Side-chain preferences of a nanobody designed against a cyanobacterial nucleotidyltransferase

The target, a nucleotidyltransferase from Cyanobacteriota, had the sequence: MAATIQKLATAFPLPYEQLVDFCESWEVTELALFGSILRDDFGPESDIDFLVTFAPNSHRSLLDLVKMEQQLENLLCRKVDLITKKSIEQSHNWIRRQAILDTAQVIYAT

The starting nanobody had the sequence: EVQLVESGGGVVQPGGSLRLSCVASRISISLSAMAWYRQTPGNQRDWLATIFPGGLTFYADSVKGRFTVSRDNAKNTVYLQMNSLRPEDTALYYCRDERRGYWGQGTLVTVSS

The site was largely hydrophobic, comprising target loop residues Phe12 and Pro13, helical Tyr16 and Leu38, the strand from Gln105 to Ala109, and Thr110 beyond it. The nanobody, numbered sequentially, approached it mainly through CDR2. All structures and binding effects described here were model predictions and should not be taken as experimental findings. Each mutant was compared with the parent sequence, meaning the best design up to that point.

Changing proline 53 to tyrosine gave a mutant predicted to bind far more loosely than the parent sequence. This CDR2 proline had rested against target Ile107, whereas the mutant could not be placed reliably. The aromatic ring may have been too large to fit beside the strand.

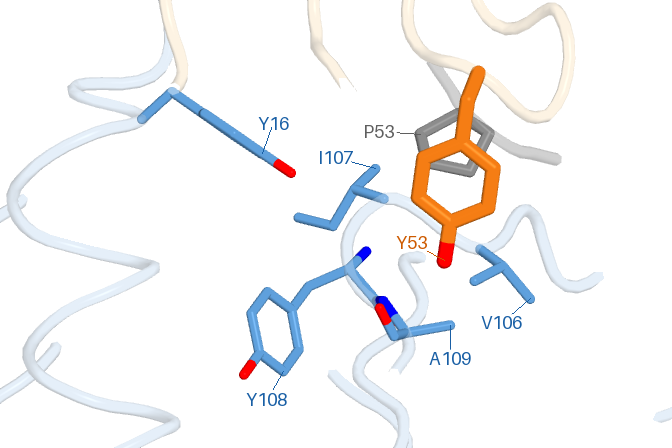
Proline 53 to tyrosine near target Tyr16 and Val106 to Ala109, with the old side chain gray, the new one orange and the target blue. Here and below, any dashes link polar atoms that lie close in one sampled model; the text goes by what most predictions agree on, which may be fewer bonds.

With proline 53 to serine and arginine 99 to leucine, predicted binding fell steeply. No dependable pose emerged to replace the proline's contact with target Ile107 or the CDR3 arginine's hydrogen bond to the backbone of target Ala109. Either change could have been responsible.

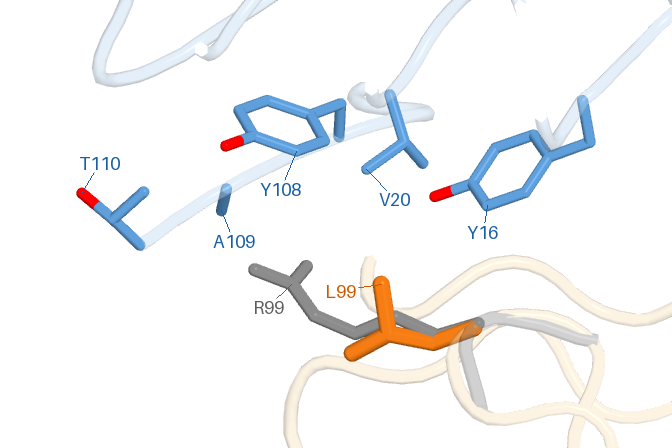
Arginine 99 to leucine, overlaid on the parent pose near target Tyr16, Val20 and Ala109.

For proline 53 to isoleucine, modelled binding improved. Where proline had met target Ile107, isoleucine lay against Val106, Tyr108 and Ala109, suggesting that a branched aliphatic side chain covered the strand more fully. Binder Arg99 also reached target Val20, while binder Leu31 left Ala109. This mutant became the parent sequence.

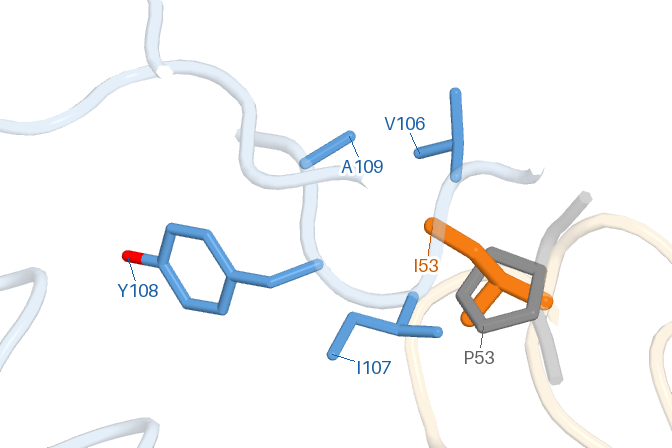
Proline 53 to isoleucine beside target Val106 to Ala109.

The glycine 101 to alanine mutant looked essentially neutral in the prediction and was not kept. Both residues only grazed target Glu17, so the methyl group at this CDR3 position probably had little to engage. Binder Leu31 regained target Ala109, and binder Arg99 lost Val20.

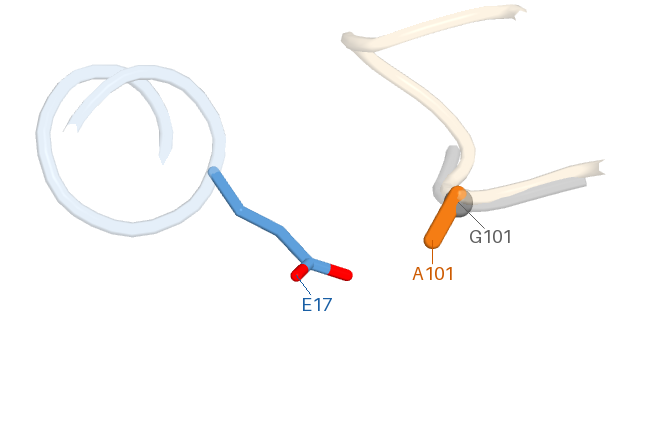
Glycine 101 to alanine near target Glu17.

Combining isoleucine 53 to tryptophan with leucine 56 to isoleucine was predicted to loosen binding greatly. In the parent, these CDR2 residues covered the target strand, with Leu56 bridging target Gln105 and Leu38, but the mutant's position was uncertain. Crowding by tryptophan was plausible, although the two effects could not be separated.

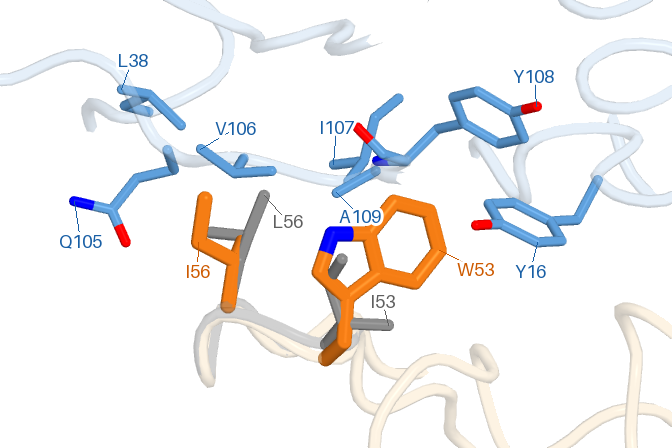
Isoleucine 53 to tryptophan and leucine 56 to isoleucine, overlaid on the parent pose near target Leu38 and Gln105 to Ala109.

With phenylalanine 52 to tyrosine, predicted binding went up. Both rings sat against target Tyr16 and Ile107, and binder Arg99 lost its contact with target Val20. Tyrosine preserved the aromatic packing of this CDR2 position, but the contacts did not reveal why its hydroxyl helped. The change was carried forward.

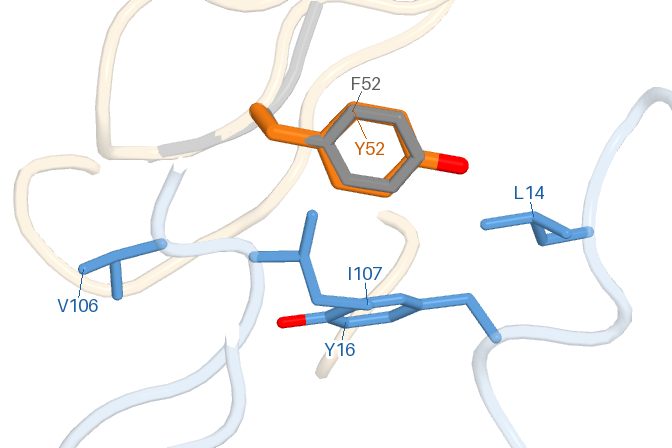
Phenylalanine 52 to tyrosine near target Tyr16 and Ile107.

In the case of leucine 56 to phenylalanine, computed binding suffered severely. Leucine had fitted against target Leu38 and Gln105, yet the mutant found no convincing orientation. As both side chains are hydrophobic, the ring's size or rigidity was the likelier obstacle.

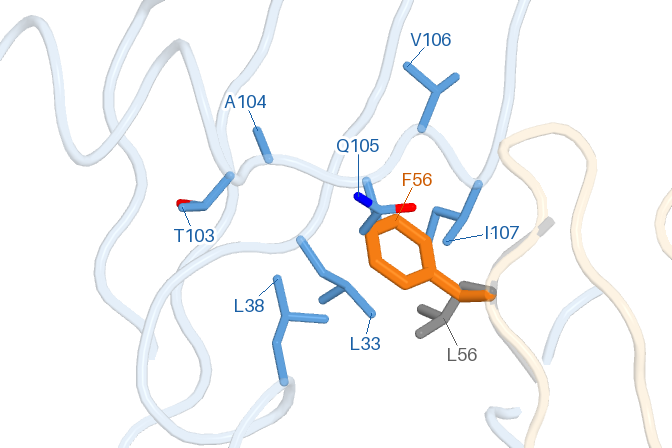
Leucine 56 to phenylalanine, overlaid on the parent pose near target Leu33, Leu38 and Gln105.

The tyrosine 52 to arginine mutant looked like a large step backward in the model. It yielded no reliable complex, and it exchanged the ring against target Tyr16 and Ile107 for a flexible, charged chain. Burying that charge on a nonpolar surface was probably costly.

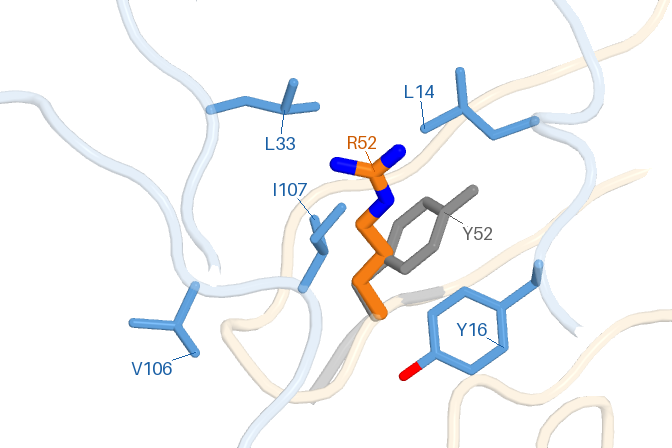
Tyrosine 52 to arginine, overlaid on the parent pose near target Tyr16 and Ile107.

Changing alanine 33 to leucine was predicted to make binding much looser. The CDR1 alanine had pressed its methyl group against target Tyr16, and the mutant could not be positioned with confidence. The gap beside that ring was probably too narrow for leucine.

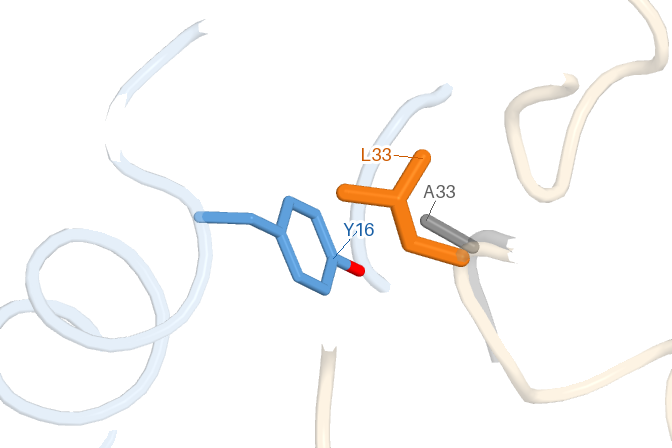
Alanine 33 to leucine, overlaid on the parent pose beside target Tyr16.

With glycine 54 to lysine, predicted binding rose. This CDR2 glycine had formed a backbone-to-backbone hydrogen bond with target Val106, whereas lysine packed against the same residue. No salt bridge appeared, so the gain may have come from the hydrocarbon portion of lysine. The mutant became the parent sequence.

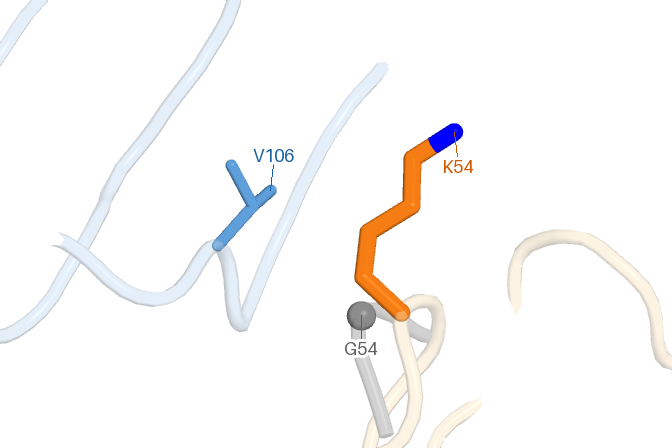
Glycine 54 to lysine beside target Val106.

As for phenylalanine 58 to leucine, modelled binding suffered badly. In the parent, this CDR2 ring nestled among target Phe12, Leu33 and Ile37. In the mutant the nanobody shifted, bringing leucine against target Leu8 and binder Tyr52 against Leu14. The larger, flat ring had apparently anchored the original orientation.

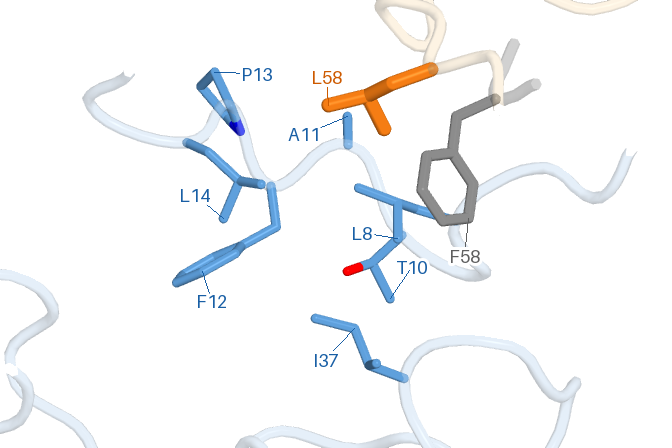
Phenylalanine 58 to leucine near target Leu8, Phe12 and Ile37.

The alanine 33 to glycine mutant appeared to be a step backward in predicted binding. Without the methyl group, close packing on target Tyr16 dwindled to a marginal contact. Taken with the leucine result, this suggested a space that needed filling but admitted only a small side chain.

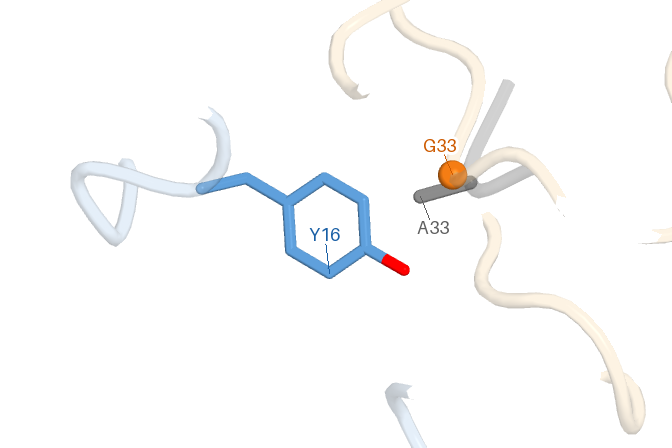
Alanine 33 to glycine beside target Tyr16.

Together, leucine 31 to lysine and arginine 99 to glycine were predicted to tighten binding. CDR1 position 31 only brushed target Tyr16, Ala109 and Thr110, both before and after. Glycine gave up the arginine's packing on target Tyr16, Val20 and Tyr108 and its hydrogen bond to Ala109, retaining faint contacts with Tyr16, Glu17 and Val20. Binder Arg96 lost a salt bridge to target Glu17, but binder Glu98 gained a backbone-to-backbone hydrogen bond with it. Glycine may have let CDR3 settle differently, although neither change could be credited alone. Both were retained.

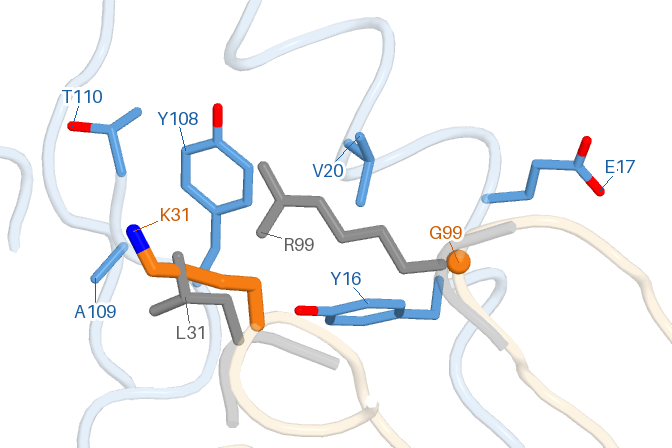
Arginine 99 to glycine and leucine 31 to lysine near target Tyr16, Glu17, Val20 and Ala109.

With leucine 56 to isoleucine alone, predicted binding dropped sharply. Isoleucine still touched target Leu38 and Gln105, so the contacts did not explain the loss. Given that phenylalanine had also fared poorly, the position seemed to require the particular shape of leucine. This change might therefore have contributed to the earlier result with tryptophan.

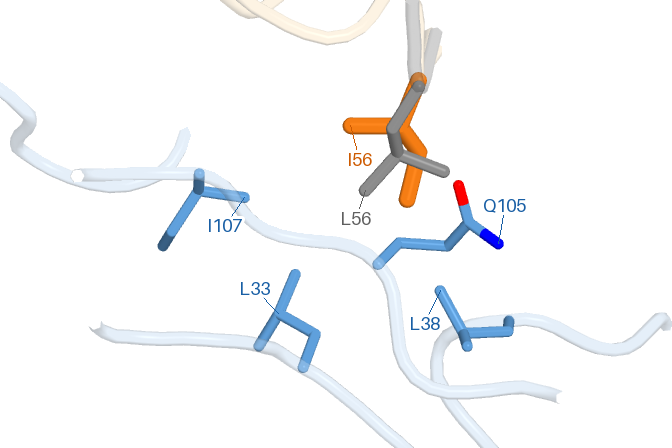
Leucine 56 to isoleucine near target Leu38 and Gln105.

For isoleucine 53 to tyrosine, computed binding deteriorated greatly. Isoleucine now spanned target Val106 through Ala109, whereas the mutant had no trustworthy pose. Tyrosine had thus been rejected here in two backgrounds, supporting a limit on bulk.

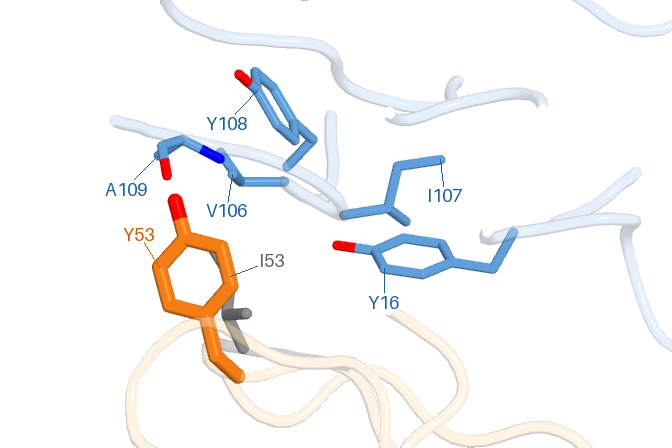
Isoleucine 53 to tyrosine, overlaid on the parent pose near target Val106 to Ala109.

The reversion of lysine 54 to glycine looked like a setback in the prediction. Packing on target Val106 gave way to glancing contacts with Gln105 and Val106, and the earlier backbone hydrogen bond did not return. This supported a contribution from the lysine side chain.

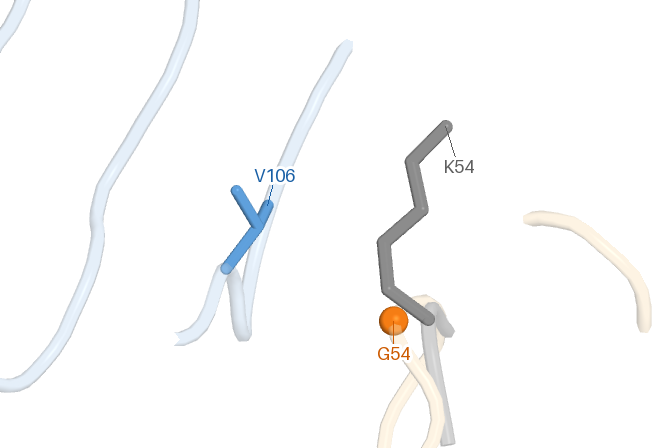
Lysine 54 to glycine beside target Val106.

Pairing isoleucine 53 to asparagine with arginine 96 to asparagine gave a mutant expected to bind far more loosely. Its placement was unresolved. Isoleucine had covered target Val106 to Ala109, while Arg96 in CDR3 only skimmed Glu17, so a polar amide against the strand was the likelier cause, though it was not tested alone.

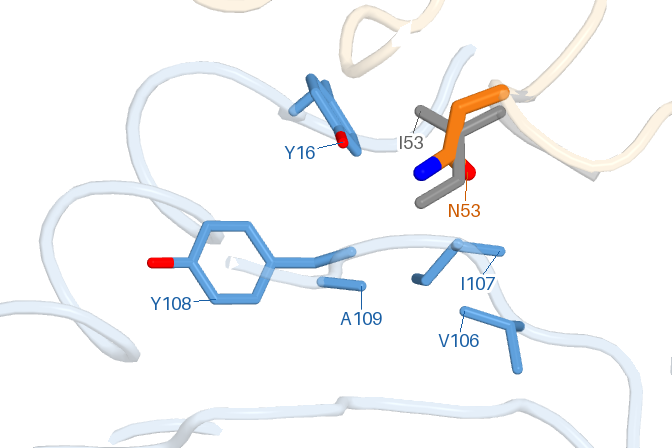
Isoleucine 53 to asparagine, overlaid on the parent pose near target Val106 to Ala109.

With tyrosine 52 to threonine, predicted binding declined steeply. No credible complex was obtained, perhaps because threonine was too short to reach both target Tyr16 and Ile107. As with arginine, removing the aromatic ring was poorly tolerated.

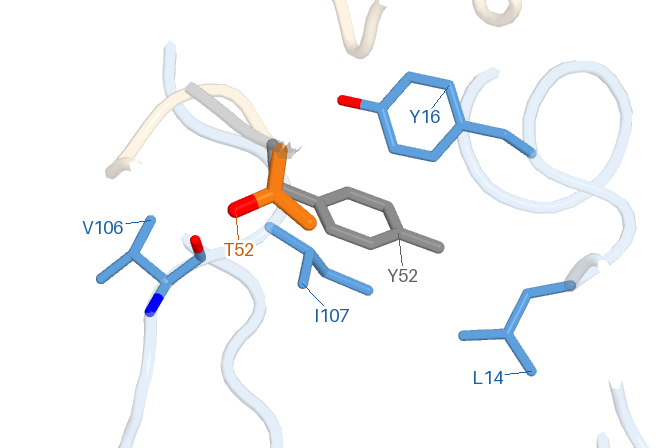
Tyrosine 52 to threonine, overlaid on the parent pose near target Tyr16 and Ile107.

The best design overall carried Lys31, Tyr52, Ile53, Lys54 and Gly99. It had a confidently modelled interface and was predicted to bind far better than the starting nanobody.

Its sequence was: EVQLVESGGGVVQPGGSLRLSCVASRISISKSAMAWYRQTPGNQRDWLATIYIKGLTFYADSVKGRFTVSRDNAKNTVYLQMNSLRPEDTALYYCRDEGRGYWGQGTLVTVSS

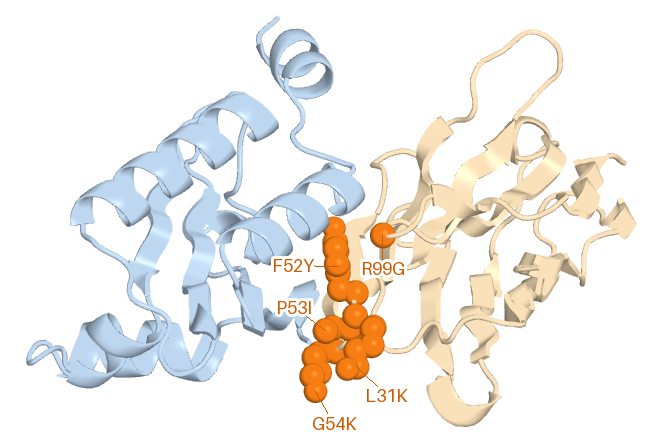
The final complex, with the target pale blue, the nanobody pale orange and side chains differing from the start as orange spheres.

The predictions favored an interface carried by closely fitted, largely hydrophobic CDR2 side chains. Binder position 52 needed an aromatic ring against target Tyr16 and Ile107, preferably tyrosine. Along the target strand, isoleucine was preferred at binder position 53 and lysine over glycine at 54. Binder Leu56 suited target Leu38 and Gln105, while binder Phe58 suited the patch of Phe12, Leu33 and Ile37. Outside CDR2, binder Ala33 supplied a small methyl group against target Tyr16, and the unvaried framework Trp47 covered target Phe12 and Pro13. In CDR3, binder Glu98 lay against target Tyr16 and bonded to the backbone of Glu17, while Arg99 was dispensable, at least alongside Lys31.

The models disfavored removing the ring at binder position 52 or 58, enlarging or deleting the side chain at 33, and replacing Leu56 with even a similar hydrophobic residue. Bulky aromatics at 53 were likewise unfavorable, as were small polar residues, though these were examined only alongside other changes.